The site on this type II toxin-antitoxin system RelE/ParE family toxin from Enterococcus diestrammenae posed a problem of mixed chemistry. Aromatic rings and leucines lay close to glutamates, lysines and an arginine, so a binder had to cover greasy surface while accommodating the charges around it. All structures and outcomes described here were computed, and none was measured.

Target sequence: MAVFTIGYTQQFYQSLAELVSWWEEELLFTEAEISRFVTLIYDSLQKVRHFPKMYPEVSEVYGFTQPTHRIVIGKALALFYRVDEARQVIVVGRIFQTKQLKLQF

Starting nanobody (VHH): QVQLQESGGGLVQPGGSLRLSCAASGSTISTKVLGWYRQAPGKQRELVAAISSSGRTKYADSVKGRFTISRDNAKNTVYLQMNSLKPEDTAVYYCTAIDTRDFAFYWGQGTQVTVSS

Structure prediction before any mutation:
Amino acid sequence: MAVFTIGYTQQFYQSLAELVSWWEEELLFTEAEISRFVTLIYDSLQKVRHFPKMYPEVSEVYGFTQPTHRIVIGKALALFYRVDEARQVIVVGRIFQTKQLKLQF
Amino acid sequence: QVQLQESGGGLVQPGGSLRLSCAASGSTISTKVLGWYRQAPGKQRELVAAISSSGRTKYADSVKGRFTISRDNAKNTVYLQMNSLKPEDTAVYYCTAIDTRDFAFYWGQGTQVTVSS
Repeated sequence: MAVFTIGYTQQFYQSLAELVSWWEEELLFTEAEISRFVTLIYDSLQKVRHFPKMYPEVSEVYGFTQPTHRIVIGKALALFYRVDEARQVIVVGRIFQTKQLKLQF
Repeated sequence: QVQLQESGGGLVQPGGSLRLSCAASGSTISTKVLGWYRQAPGKQRELVAAISSSGRTKYADSVKGRFTISRDNAKNTVYLQMNSLKPEDTAVYYCTAIDTRDFAFYWGQGTQVTVSS
């Protein structure tokens, strides 16, 4: 049974940092609420390691030429990922609000 | 789905006071962080004040001691009491809400506050 590894992009780290900073600095999120959000991301990605294509491919919706999948977190946030079959790596892209269009990975 | 509607804006002289209200519909505010942002013409939107579901508050430095945010969960409403108003407080003021469990962020349509003699 092949288990994929997780490769985080700089776009993932930057978008996560921006969101968390906004929530902590302006919207009164507690450390526990931030931790819960991070746990939701981690738990979803652990499932993807075992089932890389379990979440819908959204390449055409966002105008990507590479096959790209989307995980919804809560109701209004999402992240992109791609499956590198040859390297057995899940490549994790940016976190974004689900209403956003015209995004780069 | 939350809808937010601001009211109470207007024209006021320097040193005057206004009280903004924001009525929410479509969902309760009791579990949400509520806030006020403002945007002056040609400027970036900035936080004015926020209040958590437990009643913790945060204020921009430029308004501390002059503005007070409060919430009335029974009326599904958030308020901004603005005292000692200055010309630099002139902006469109937006009510906001976010639920820290589903991360949905909502904006109102805005209300104009103008501080001018």

Residues are numbered sequentially along each chain, without an antibody numbering scheme. Each design was compared with the parent sequence, the best one up to that point.

## Design 1

The binder received R56N in CDR2, with R101Q and F105L in CDR3. R56 and R101 had hydrogen-bonded to target L28 and R36, respectively, while F105 had covered target W22 and L27. Predicted affinity was lower. Q101 kept its backbone bond, but N56 only grazed L28 and L105 lost L27. Thinner coverage of these target leucines was a plausible cause.

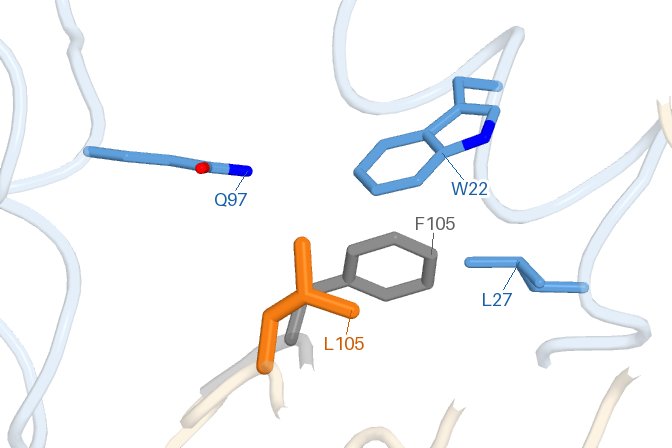
F105L beside target W22, L27 and Q97, with the old side chain gray, the new one orange and target residues blue. In every panel, a dashed line is a polar contact in that particular model; the text goes by what most predictions agree on, which may be fewer bonds.

## Design 2

R56K, T57D and F105Y altered two CDR2 residues near target L28 and the ring resting on target W22 and L27. The result was much lower predicted affinity. K56 lost the bond to the L28 backbone, while Y105 left L27 for target L77 and Q97, hydrogen-bonding to the latter. The new contacts apparently did not compensate, though no substitution was isolated.

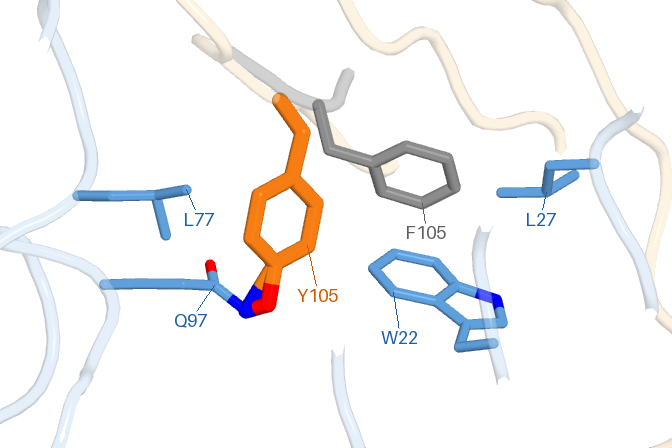
F105Y with target W22, L27, L77 and Q97.

## Design 3

D102L replaced the CDR3 aspartate that held target K75 through a salt bridge and a backbone-to-backbone hydrogen bond. Predicted affinity came out far lower, and the binder could not be placed reliably. Removing a negative charge beside the lysine was the likely cost.

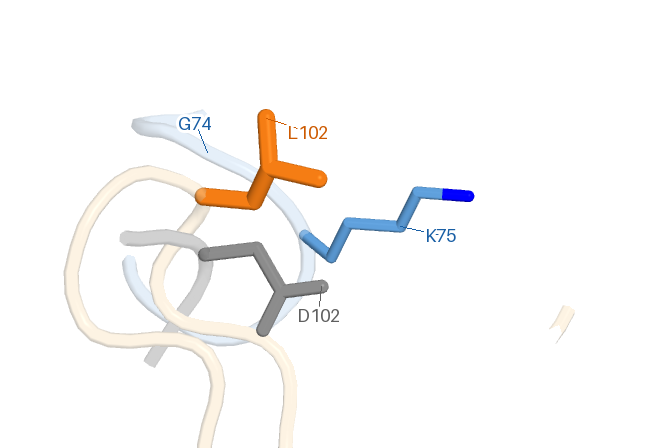
D102L near target G74 and K75.

## Design 4

T100I, F103Q and F105I changed CDR3. T100 had hydrogen-bonded to target E33, F105 had covered target W22 and L27, and F103 had filled a pocket of target W23, F29, F37, L40, I73, G74 and L77. This design had much lower predicted affinity and no dependable binding geometry. A polar glutamine probably suited the greasy pocket poorly, although all three substitutions could have contributed.

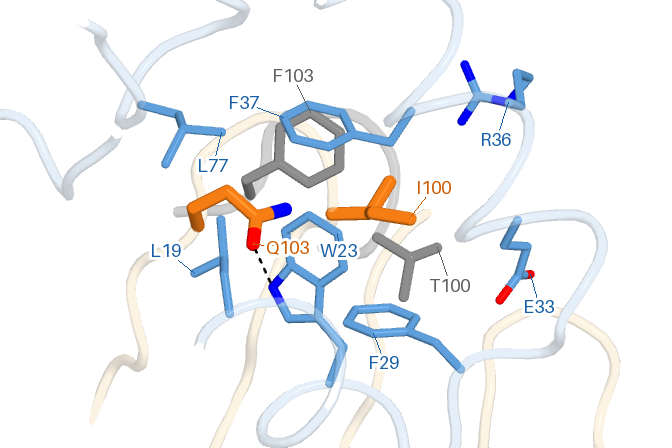
F103Q and T100I among target W23, F29, E33 and F37.

## Design 5

V33D in CDR1 came with S52T and F103W. V33 had touched target L27 and L28, S52 had touched L28, and F103 had occupied the pocket. Predicted affinity was far lower. The complex was too uncertain to assign contacts, but a carboxylate facing the leucines was one plausible liability.

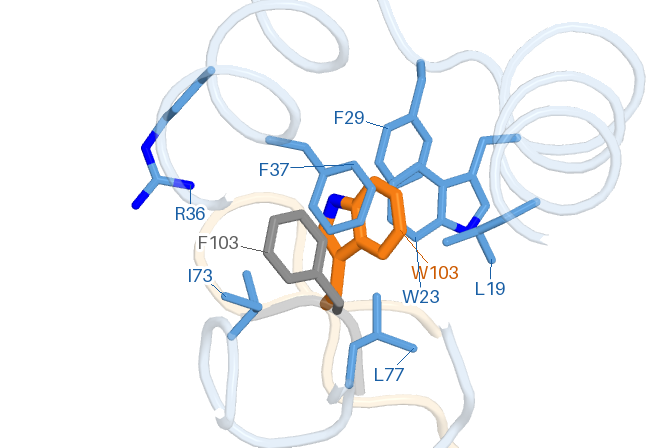
F103W laid onto the parent's pose, near target W23, F29, F37 and L77.

## Design 6

F105D put an acid in place of the ring lying against target W22 and L27. The substitution left predicted affinity much lower. D105 formed a salt bridge with target K99, but the hydrophobic contacts disappeared, as did the bond from binder Y37 to W22. An ion pair seemed a poor exchange for that packing.

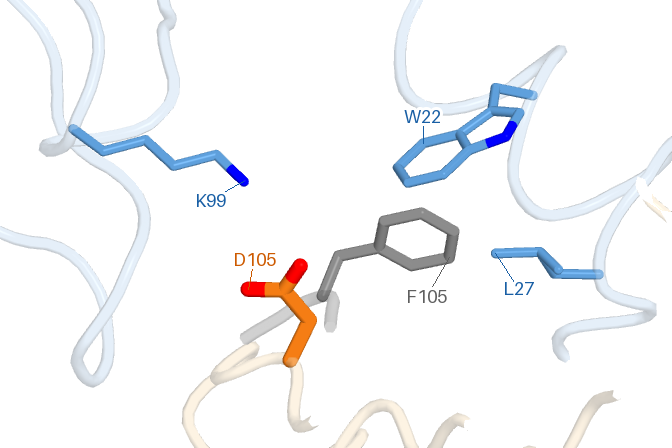
F105D with target W22, L27 and K99.

## Design 7

I51R, I98M and A104W were combined. I98 in CDR3 had nestled against target W23, L27 and F29, whereas I51 and A104 had only brushed target L28 and A76, respectively. Predicted affinity was far lower. W104 reached target K75, A76 and K99, but M98 retained only F29 and R51 found no stable partner. The bulkier residues at 51 and 104 may have disturbed the loops.

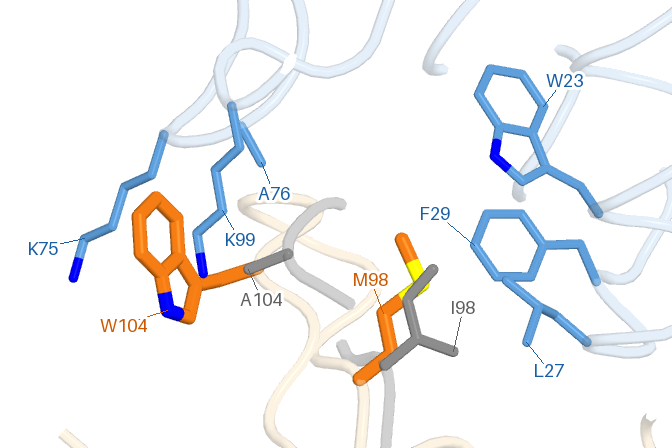
I98M and A104W with target W23, L27, F29, K75, A76 and K99.

## Design 8

V33T, T100P and F103Y changed the residues facing the target's leucine pair, E33 and pocket, respectively. Lower predicted affinity followed. T33 hydrogen-bonded to the target L27 backbone and Y103 to target W23 and Q97. However, P100 lost the E33 bond, and Y103 no longer met target L40, I73 or G74. The added polar contacts may have come at the expense of pocket fit.

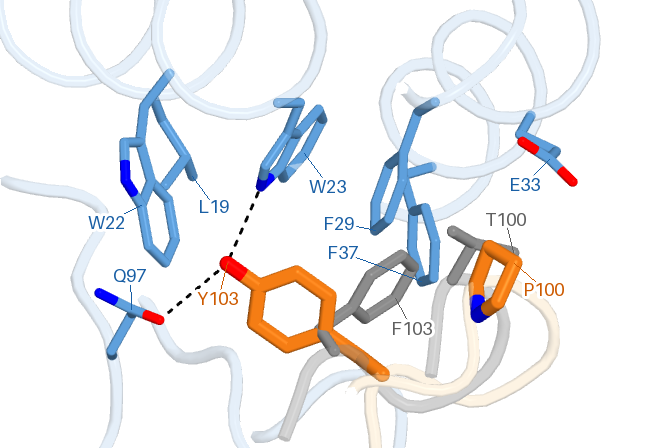
F103Y and T100P near target W23, F29, E33, F37 and Q97.

## Design 9

D102N exchanged the carboxylate paired with target K75 for a neutral amide. Predicted affinity was much lower, with no trustworthy placement of the binder. Because asparagine is nearly the size of aspartate, this pointed to charge as the important property.

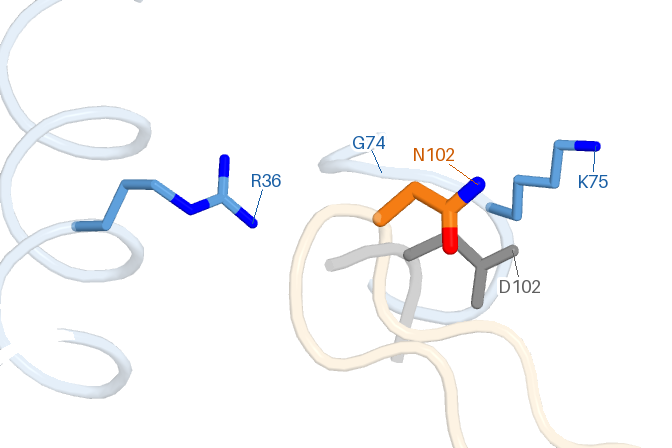
D102N beside target R36, G74 and K75.

## Design 10

A50M and I98F enlarged residues touching target L28 and target W23, L27 and F29, respectively, while F103L shrank the pocket residue. Together they gave far lower predicted affinity and an unresolved binding mode. All three positions stayed hydrophobic, which suggested that shape mattered too.

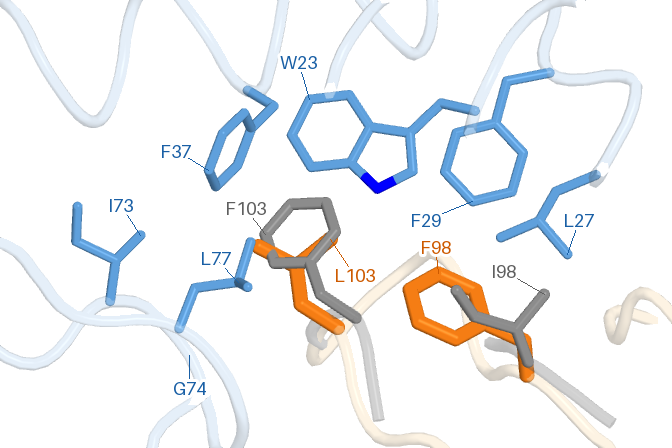
F103L and I98F among target W23, L27, F29, F37 and L77.

## Design 11

I98L moved a branch point in the side chain contacting target W23, L27 and F29. Predicted affinity proved much lower. L98 lost W23 and the binder shifted, gaining CDR2 hydrogen bonds while breaking those from framework Y37 to target W22 and E26. Leucine's shape apparently fitted the original arrangement poorly.

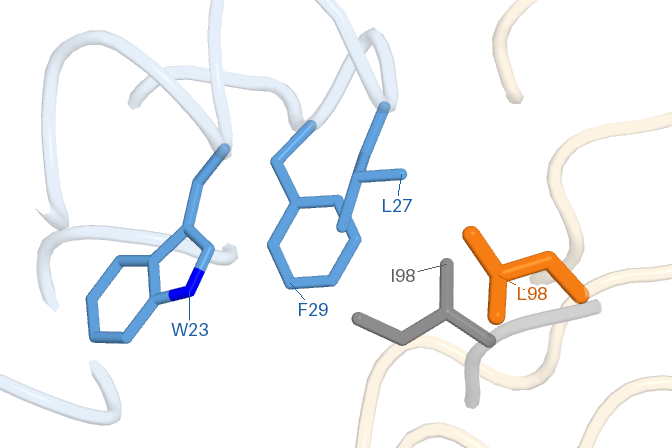
I98L against target W23, L27 and F29.

## Design 12

T100L replaced a small residue that rested on target F29 and hydrogen-bonded to target E33. The design had far lower predicted affinity, and no reliable complex emerged. Extra bulk, loss of the hydroxyl, or both could have been responsible.

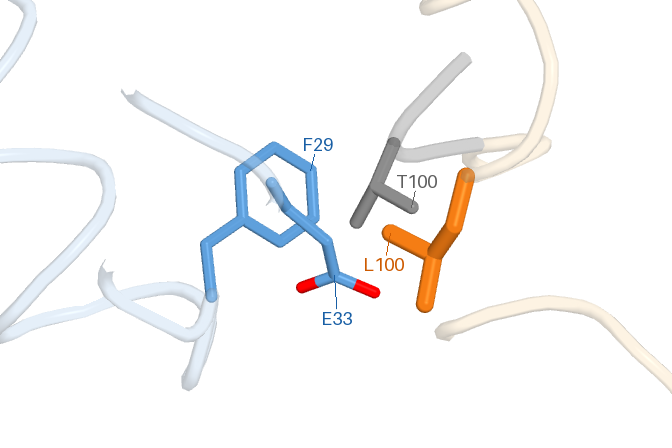
T100L with target F29 and E33.

## Design 13

I51P changed a CDR2 residue in marginal contact with target L28. Predicted affinity was much lower, and the binder's position became uncertain. Direct contacts did not explain this; proline may have distorted the backbone supporting CDR2.

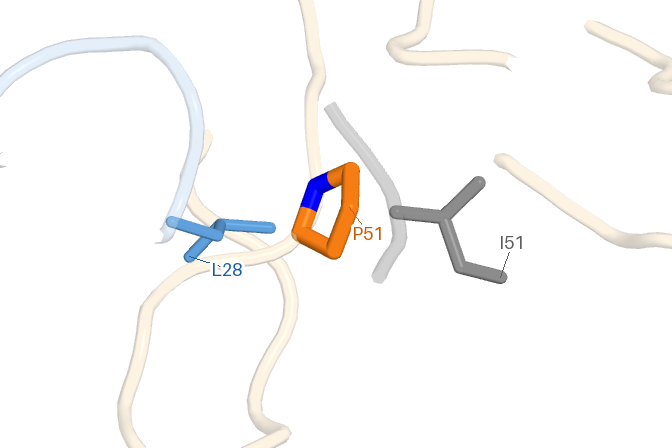
I51P laid onto the parent's pose beside target L28.

## Design 14

R56D, I98M and R101Y were made together. R56 had bonded to the target L28 backbone, I98 had touched target W23, L27 and F29, and R101 had held a positive charge close to target R36. Predicted affinity was higher, and this became the parent sequence.

Y101 kept the backbone bond to R36 and also lay against that residue. M98 preserved the isoleucine's contacts, while D56 scarcely reached L28. Replacing charge repulsion with aromatic packing was a plausible benefit, but the individual contributions were not separated.

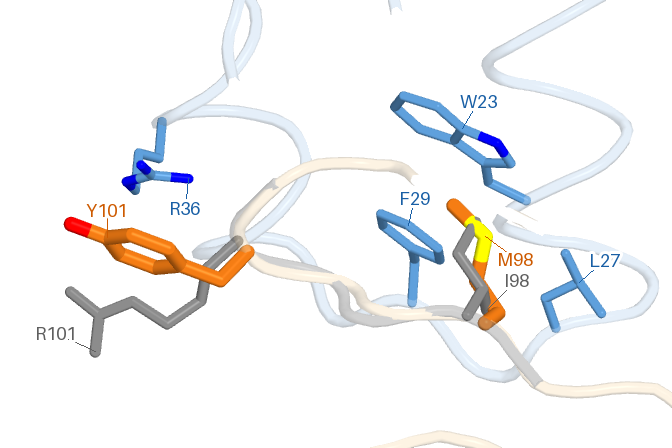
I98M and R101Y with target W23, L27, F29 and R36.

## Design 15

I51L, F103W and A104E were added to the new parent sequence, where F103 filled the pocket and the other two residues made only glancing contact. Predicted affinity was far lower. W103 retained the pocket contacts and added target R36, and E104 formed a salt bridge with target K75, but binder T100 lost its bond to target E33. The contacts explained the large drop poorly, though the bigger ring may have strained CDR3.

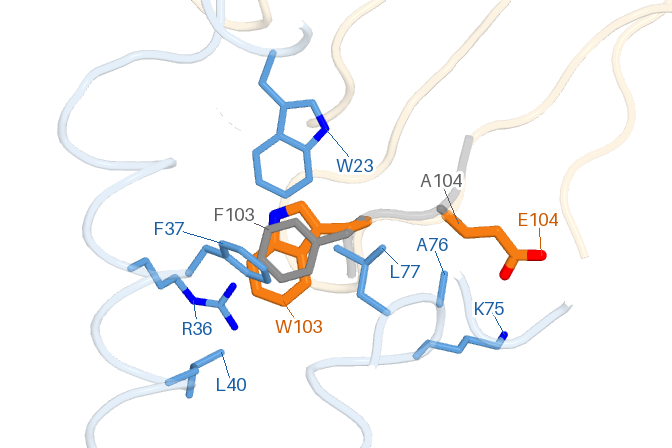
F103W and A104E near target W23, R36, F37, K75 and A76.

## Design 16

Y101Q, D102Q and F103V replaced consecutive residues engaging target R36, K75 and the pocket. Much lower predicted affinity resulted. Backbone bonds to R36 and K75 survived, but Q101 lost the tyrosine's packing and V103 reached only target W23, F37 and L77. An underfilled pocket and the missing negative charge probably both contributed.

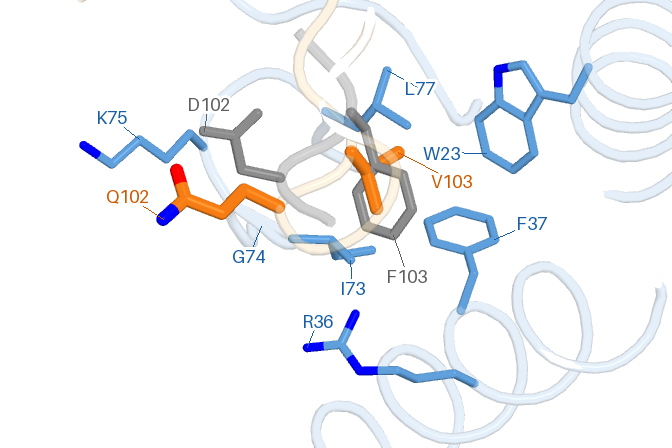
F103V and D102Q with target W23, F37, K75 and L77.

## Design 17

F103Y alone added a hydroxyl to the ring in the target's hydrophobic pocket. Predicted affinity was lower than for the parent sequence. Y103 hydrogen-bonded to target W23 and, through its backbone, to target A76, but lost target L40, I73 and G74, as in design 8. Accommodating the hydroxyl seemed to draw the ring away from that wall.

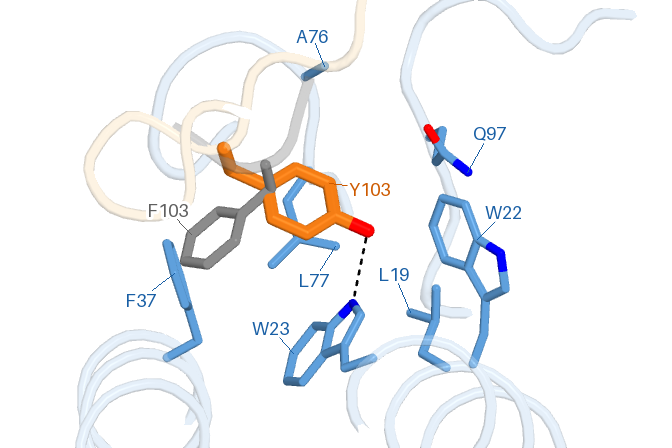
F103Y among target W23, F37, A76 and L77.

## Design 18

D102E lengthened the acidic residue that, in this parent sequence, leaned on target K75 and made backbone bonds to K75 and target A76. Predicted affinity came out higher, and the substitution was kept. E102 gave up the A76 bond, retained the K75 contacts and added a hydrogen bond to the K75 backbone. The extra methylene probably improved reach while preserving charge.

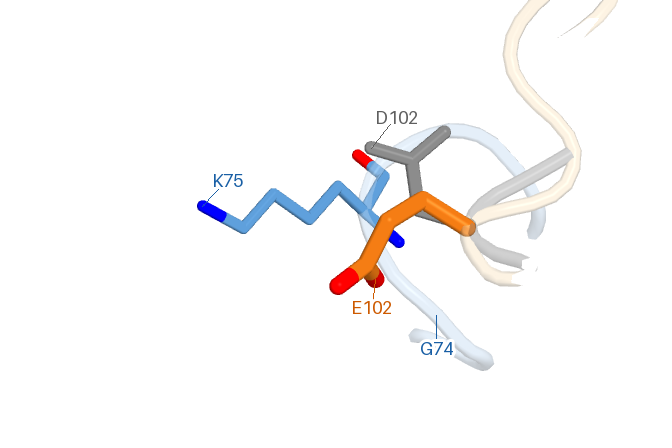
D102E beside target G74 and K75.

## What the predictions favored

Design 18 was best overall, carrying R56D, I98M, R101Y and D102E, with a confidently modelled interface and higher predicted affinity than the start.

Final sequence: QVQLQESGGGLVQPGGSLRLSCAASGSTISTKVLGWYRQAPGKQRELVAAISSSGDTKYADSVKGRFTISRDNAKNTVYLQMNSLKPEDTAVYYCTAMDTYEFAFYWGQGTQVTVSS

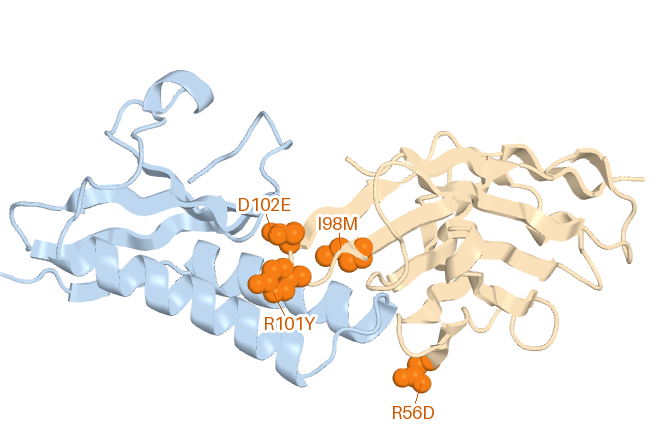
The final complex, with the target pale blue, the binder pale orange and side chains that differ from the start as orange spheres.

The predictions favored an interface carried by CDR3. Phenylalanine at binder position 103 filled the hydrophobic pocket, and another at 105 covered target W22 and L27. Position 98 suited isoleucine or methionine when it reached target W23, L27 and F29 together. Around this core, the preferred residues were a small hydrogen-bonding threonine at 100 and an acid at 102, ideally glutamate, beside target K75. Tyrosine at 101 appeared to suit target R36, although it was only tested in combination. Binder V33, Y37, L47, S52 and K58 supplied supporting contacts along the target stretch from W22 to L28.

The predictions disfavored neutral residues at binder position 102, leucine at 98 or 100, proline at 51 and aspartate at 105. No design that replaced F103 or F105 was preferred, even when it gained hydrogen bonds or a salt bridge.